Side-chain changes in a minibinder for a bacterial DUF2007 domain-containing protein

The starting design is an 81-residue, three-helix minibinder that rests mainly its first and third helices against a bacterial DUF2007 domain-containing protein. All structures and binding effects here are computed, not measured in a laboratory.

Target sequence: MKRLHVFSLQERPLALLLKERLRYEGIDCLLRNEELFSALGEIPFLECRPELWIIDEEMLPRARKLIEGWLREDEVHEAWTCPACGEKLEGQFDSCWKCGQERG

Starting binder, the first lead: HLSKEEQKAIAKIIRIQLDFIRRAEKVEIPTKKVQKKYKEEGEKILDLIEEELKDEEIRELHIRYFRKIAKIVFEFFRAKQ

Backbone model:
Amino acid sequence: MKRLHVFSLQERPLALLLKERLRYEGIDCLLRNEELFSALGEIPFLECRPELWIIDEEMLPRARKLIEGWLREDEVHEAWTCPACGEKLEGQFDSCWKCGQERG
Amino acid sequence: HLSKEEQKAIAKIIRIQLDFIRRAEKVEIPTKKVQKKYKEEGEKILDLIEEELKDEEIRELHIRYFRKIAKIVFEFFRAKQ
Repeated sequence: MKRLHVFSLQERPLALLLKERLRYEGIDCLLRNEELFSALGEIPFLECRPELWIIDEEMLPRARKLIEGWLREDEVHEAWTCPACGEKLEGQFDSCWKCGQERG
Repeated sequence: HLSKEEQKAIAKIIRIQLDFIRRAEKVEIPTKKVQKKYKEEGEKILDLIEEELKDEEIRELHIRYFRKIAKIVFEFFRAKQ
């Protein structure tokens, strides 16, 4: 098994999300250092970065490509209003969740 | 270094984000009603981040992290339809 990705200390939710998305694609990973609290209830916040480890090393190139696609930084998009139904949408949405109209 | 209060606030926000993701991953059929619920909950999480984190740099960083999470969650909802 091989280390696939190391996350920032505050990216634990993202690490979990990517582990589950990889499993959906048929790629099994271990998530290390996902725990938020020590045994005494204190946060080991600055010492333990979350890591994804791929179990089947043959899947590593595919897993890397998926993660790169999921993590790519798009340009910041302004909020927009759906022209079909008038729903207000934040910039990260490329289509209206209410009616399916795509951003123009 | 972060204060103990700031560390507790960050831990609270991370736990709420983890719960959001765990519930979202269990959705088998993301209907419009389900997606609306998760959009509204995501907006509440953004509000919580703004309320709980007093340091502007830390607050902005966590807003960016969560927006990325929300984007990926909704991309997968659309892929499941």

Helix 1 lies across target P13, L16, L36 and F37, helix 2 reaches target W97, and helix 3 covers target L14, L17, R21 and W70.

1. Problem: Binder I72, in helix 3, rests against target L17 and W70. Does I72F reduce affinity for the target? Solution: Yes, predicted affinity falls sharply. The variant cannot be placed reliably, so its contacts are unknown, but the ring may be too bulky for this hydrophobic site.

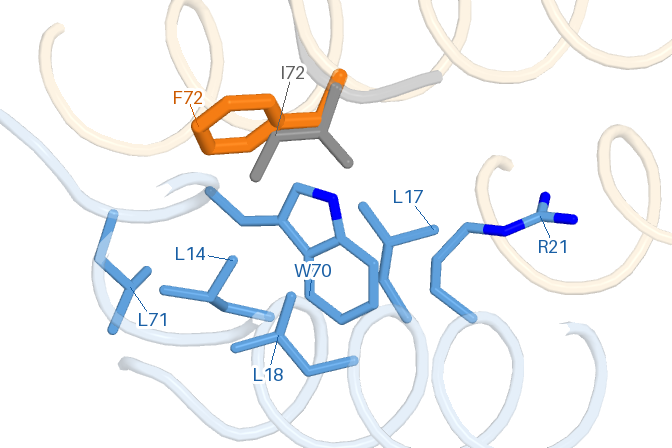
I72F is overlaid on the earlier pose, with the old side chain gray, the new one orange, and target residues including L17 and W70 blue. Throughout, dashed lines are the polar contacts of just the one model drawn; the text goes by what most predictions agree on, which may be fewer bonds.

2. Problem: Binder R15, in helix 1, touches target F37. Imagine the current lead altered only by R15E: how would its affinity compare? Solution: Predicted affinity is higher, and the change is kept. The glutamate grazes target L36, while binder K71 gains a salt bridge to target D94, so the benefit may be indirect.

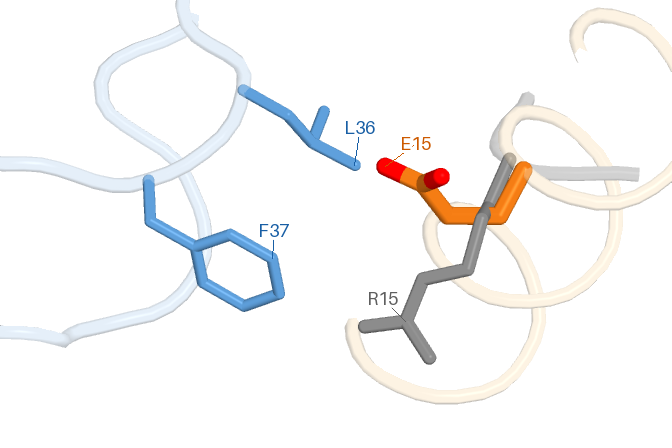
R15E is shown beside target L36 and F37.

3. Problem: Binder Q35, in helix 2, leans on target W97. Does Q35Y leave binding intact? Solution: Yes, predicted binding is essentially untouched, and the current lead stays. Tyrosine meets the same tryptophan with no apparent advantage, and binder K32 loses its hydrogen bond to the target's K98 backbone.

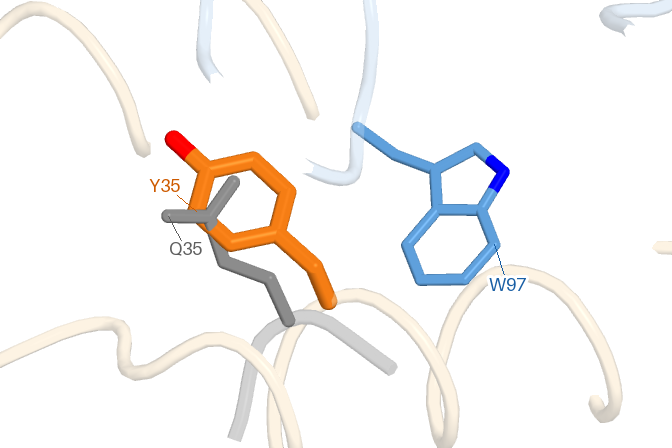
Q35Y is shown beside target W97.

4. Problem: Binder H62, in helix 3, contacts target Q10. Can you tell whether H62F improves or worsens binding? Solution: It worsens predicted binding. Phenylalanine still reaches that glutamine, whose amide may prefer a polar neighbor.

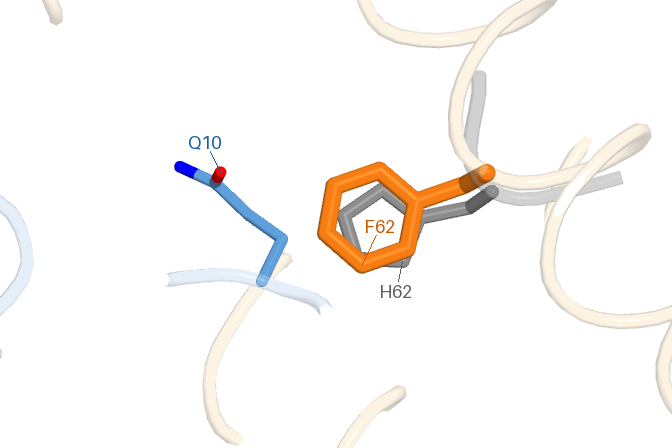
H62F is shown beside target Q10.

5. Problem: Binder Y65, in helix 3, lies against target Q10 and E11. Does Y65T reduce affinity? Solution: No, it raises predicted affinity and joins the current lead. Threonine still meets target E11, and binder R64 gains a salt bridge to target E73. Helix 1 loses some packing on target L16, but also a close approach of like charges at target E20. The smaller residue may let the binder settle differently.

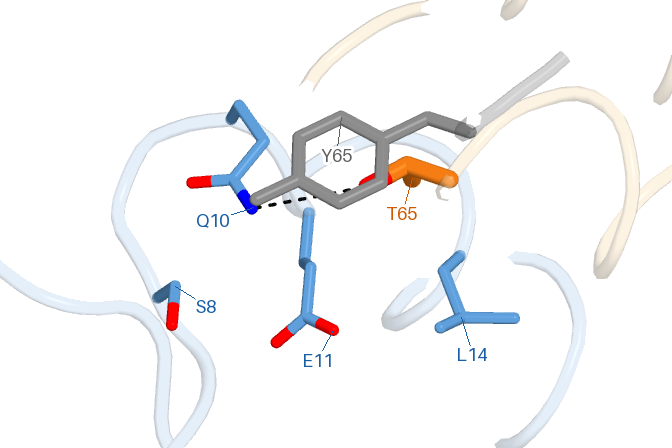
Y65T is shown with target S8, Q10, E11 and L14.

6. Problem: Binder L18, in helix 1, touches target P13, L16 and F37. How would a variant differing only by L18Y compare? Solution: Predicted affinity is comparable. Tyrosine meets target R12, P13, L16 and L36, apparently trading contacts for no net gain.

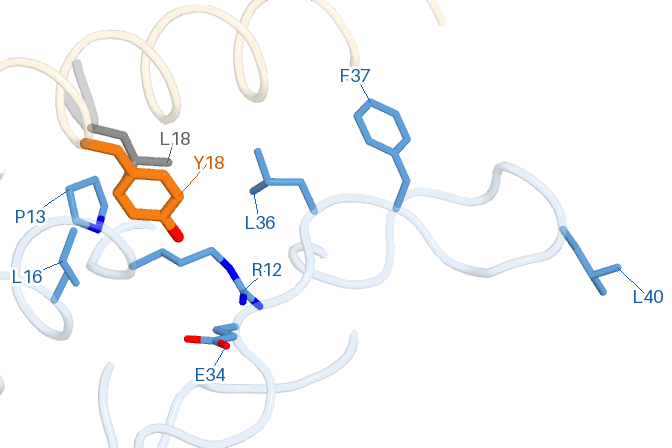
L18Y is shown with target R12, P13, L16, L36 and F37.

7. Problem: In the current lead, binder Q35 has no lasting contact with the target. Does Q35M leave binding intact? Solution: Yes, modelled binding hardly moves. Methionine only brushes target W97, probably too lightly to matter.

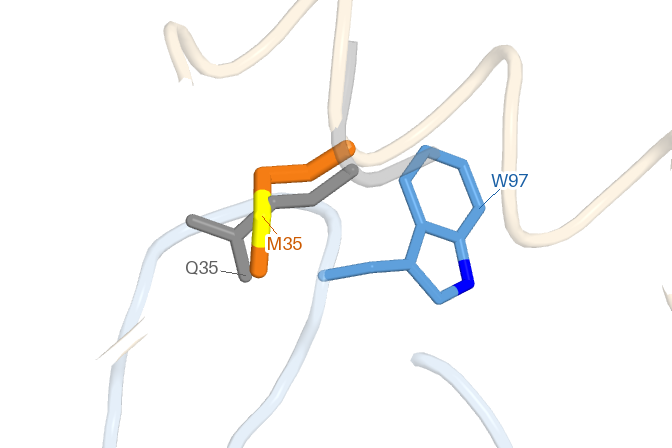
Q35M is shown beside target W97.

8. Problem: At that same unengaged binder position, does Q35D improve or worsen binding? Solution: It greatly worsens predicted binding. No dependable arrangement emerges, so contacts cannot explain the loss. Aspartate is a poor helix former and may unsettle helix 2.

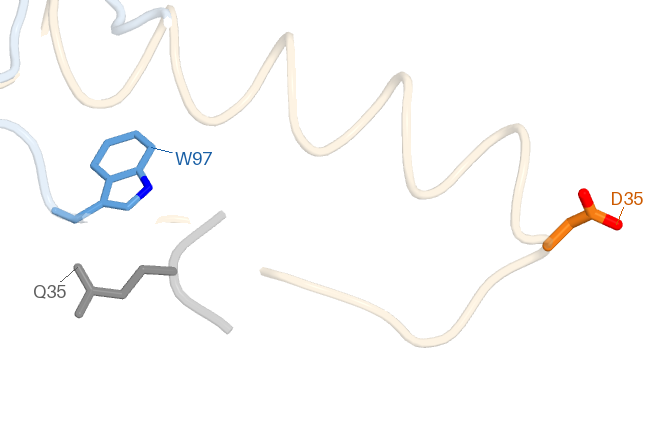
Q35D is overlaid on the earlier pose beside target W97.

9. Problem: Binder I14, in helix 1, rests on target P13. Does I14V reduce affinity? Solution: No, predicted affinity stays about level. Valine touches target P13 and L36, suggesting that a smaller branched hydrophobic residue suffices.

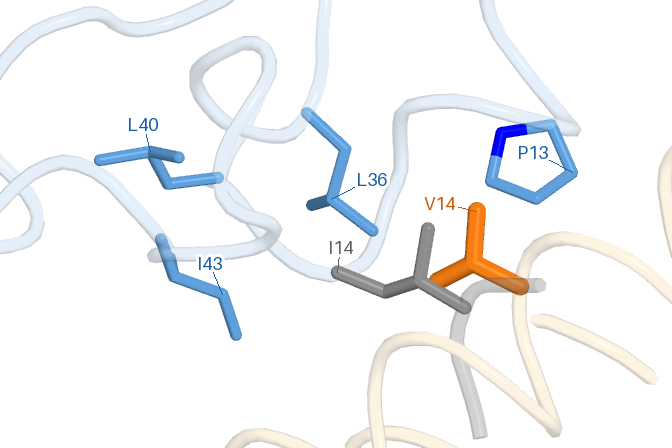
I14V is shown with target P13, L36, L40 and I43.

10. Problem: Binder E25, in helix 1, skims target L17, E20 and R21. Imagine changing only E25T: how would affinity compare? Solution: Predicted affinity is higher, and this variant becomes the current lead. Threonine sits against target E20, plausibly a better neighbor for it than another acid. Packing appears between binder I21 and target L16, binder I72 and target L18, and binder K80 and target Y24. Salt bridges to target E73 disappear, as does binder I72's contact with target R21.

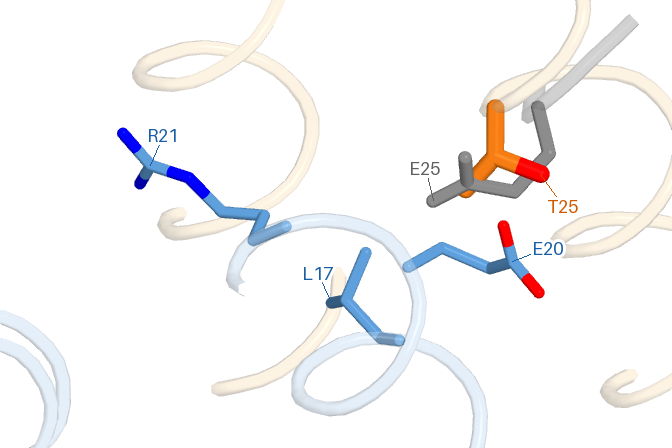
E25T is shown with target L17, E20 and R21.

11. Problem: Binder K68, in helix 3, grazes target E11, L14 and L71. Does K68M leave binding intact? Solution: Yes, predicted binding is essentially the same. Methionine settles against target L71 and E73, but binder E43 now lies near the similarly charged target E90, perhaps offsetting the added packing.

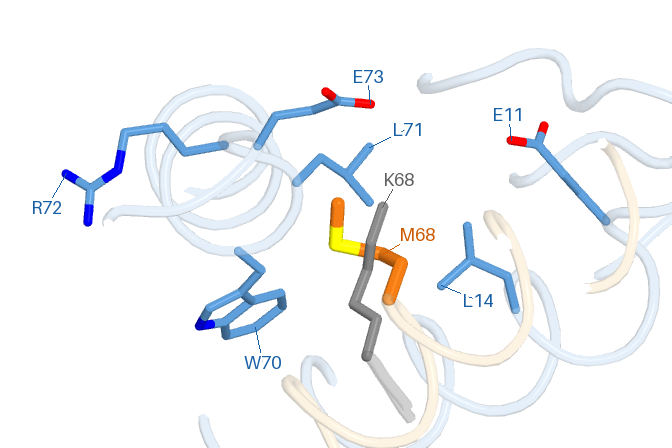
K68M is shown with target E11, L14, L71 and E73.

12. Problem: Binder I69, in helix 3, covers target P13, L14 and L17. Can you tell whether I69L helps or hurts? Solution: Neither; the prediction is neutral. Leucine covers the same residues and seems an adequate hydrophobic substitute, although binder I72 loses touch with target L18 and W70.

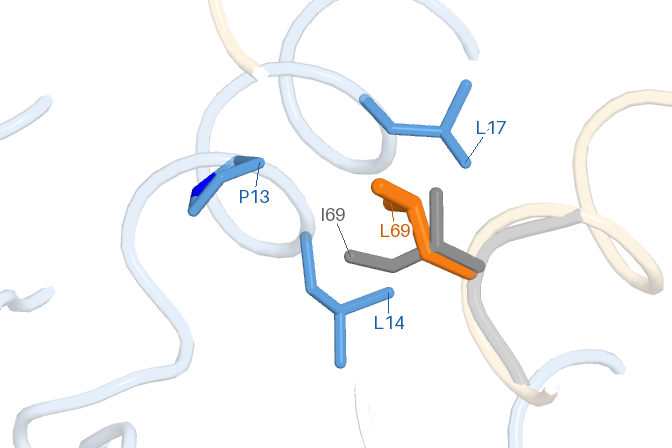
I69L is shown with target P13, L14 and L17, the old binder overlaid on the new pose.

13. Problem: Binder Q7, in helix 1, lightly contacts target G41 and I43. Does Q7Y reduce affinity? Solution: No, computed affinity holds steady. Tyrosine lies against target I43 and L46, and binder K68 regains its salt bridge to target E73. Packing on this target loop seems to count for little.

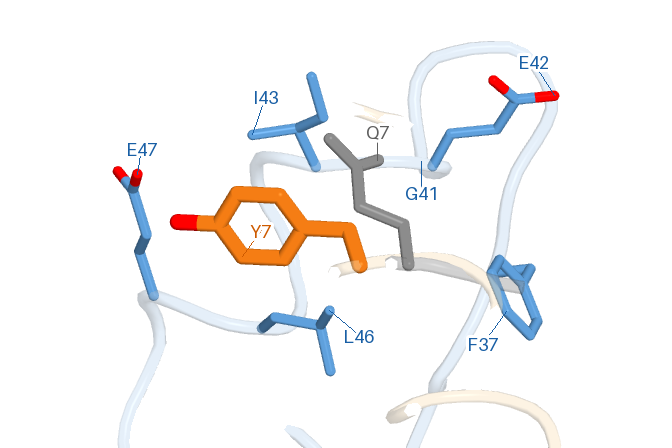
Q7Y is shown with target G41, I43 and L46.

14. Problem: Suppose the same lightly engaged binder glutamine instead undergoes Q7R. How would affinity compare? Solution: Predicted affinity is roughly unchanged. Arginine just reaches target I43 and L46 and forms no salt bridge with nearby target E42, so its charge probably goes unused.

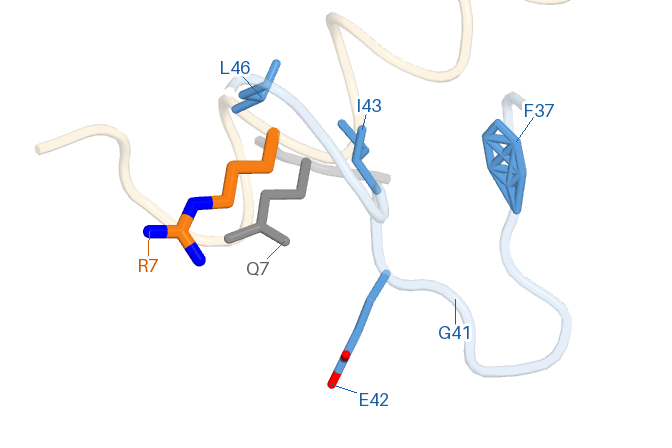
Q7R is shown with target E42, I43 and L46.

15. Problem: Binder K4, in helix 1, initially paired with target E42 but has no stable partner in the current lead. Does K4E leave binding intact? Solution: Yes, predicted binding is essentially untouched. Glutamate also lacks a partner, which likely explains why reversing the charge is tolerated.

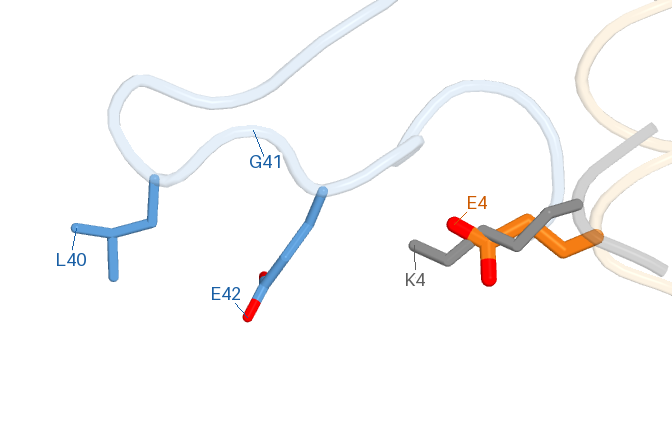
K4E is shown with target L40, G41 and E42.

16. Problem: Binder F76, in helix 3, presses against target R21 and Y24. Does F76E improve or worsen binding? Solution: It worsens predicted binding. Glutamate forms a salt bridge with target R21, but both it and binder K80 lose target Y24, and binder T65 loses a hydrogen bond to target Q10. The charge pair apparently cannot replace the aromatic packing.

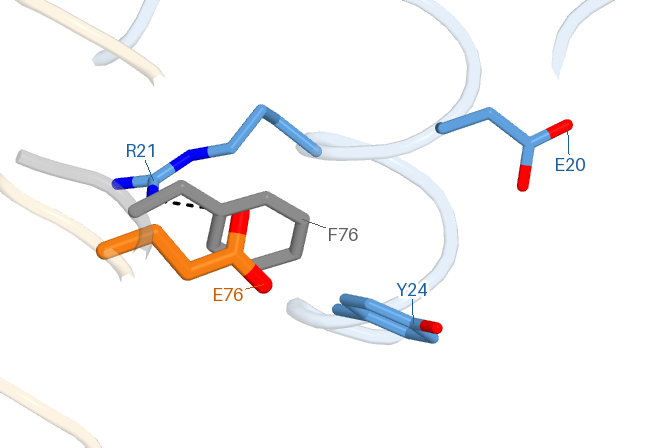
F76E is shown with target E20, R21 and Y24.

17. Problem: Binder Q35, in helix 2, now brushes target W97. Does Q35E reduce affinity? Solution: No, predicted affinity is much the same. Glutamate keeps that faint contact, and binder K32 also meets the tryptophan. Aspartate's penalty therefore probably reflects its short side chain or low helix propensity more than its charge.

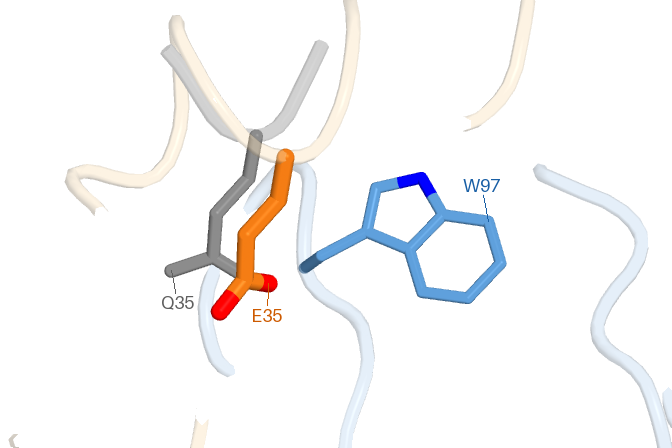
Q35E is shown beside target W97.

18. Problem: Binder Q7 still skims target G41 and I43. Imagine only Q7K: how would affinity compare? Solution: Predicted affinity is comparable. Lysine rests on target L46 and binder K68 pairs with target E73, but position 7 again appears permissive.

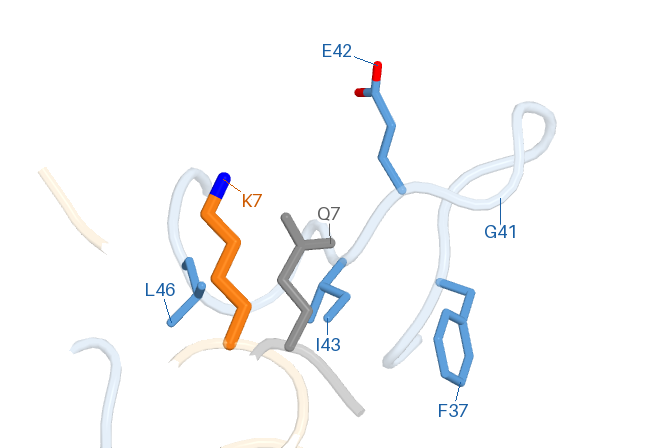
Q7K is shown with target G41, I43 and L46.

19. Problem: Binder L2, in the opening loop, has no persistent target contact in the current lead. Does L2Q leave binding intact? Solution: Yes, modelled binding is essentially unchanged. Glutamine likewise stays free. Salt bridges appear from binder K39 to target E87 and from binder K68 to target E73, without evident benefit.

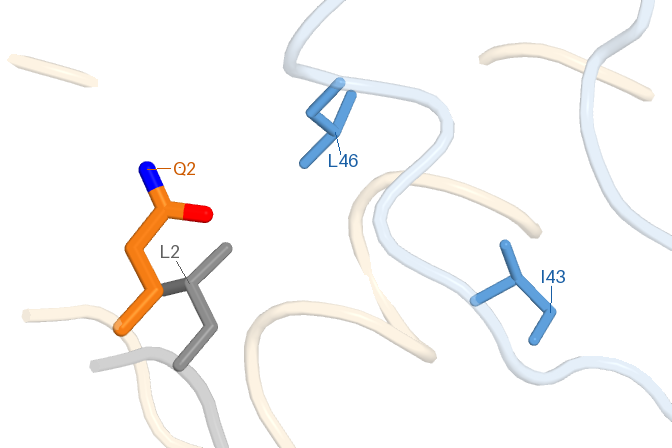
L2Q is shown with target I43 and L46.

The best design overall carries R15E/E25T/Y65T. Its interface is confidently modelled, and it is predicted to bind far better than the start.

Final sequence: HLSKEEQKAIAKIIEIQLDFIRRATKVEIPTKKVQKKYKEEGEKILDLIEEELKDEEIRELHIRTFRKIAKIVFEFFRAKQ

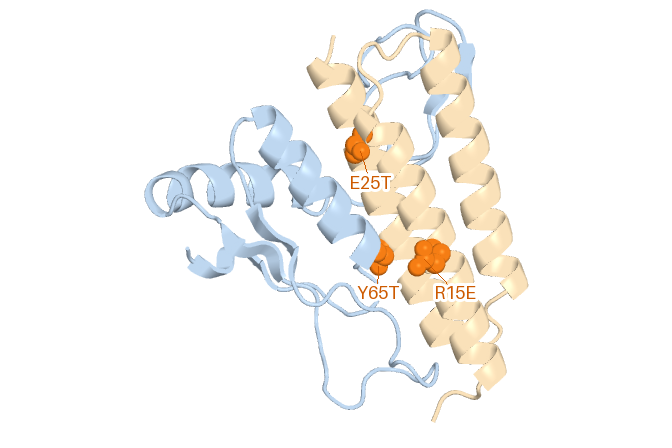
The final complex shows the target in pale blue, the binder in pale orange, and the R15E/E25T/Y65T side chains as orange spheres.

The predictions favor a hydrophobic center, with binder I14, L18, I21, I69, I72 and V73 covering the target around P13, L14, L16, L17 and W70. Valine at binder position 14, tyrosine at 18 and leucine at 69 are tolerated, while 72 is best left as isoleucine. Beside this patch, binder F76 supplies an aromatic face for target R21 and Y24.

Around the center, they favor polar binder residues: histidine at 62 and threonine at 65 by target Q10, threonine at 25 by target E20, and glutamate over arginine at 15. The changes tried at binder positions 2, 4, 7 and 68 offer little, and extra salt bridges alone do not reliably raise predicted affinity. The substitutions to avoid, by these predictions, are phenylalanine at 62, glutamate at 76 and, above all, phenylalanine at 72 and aspartate at 35.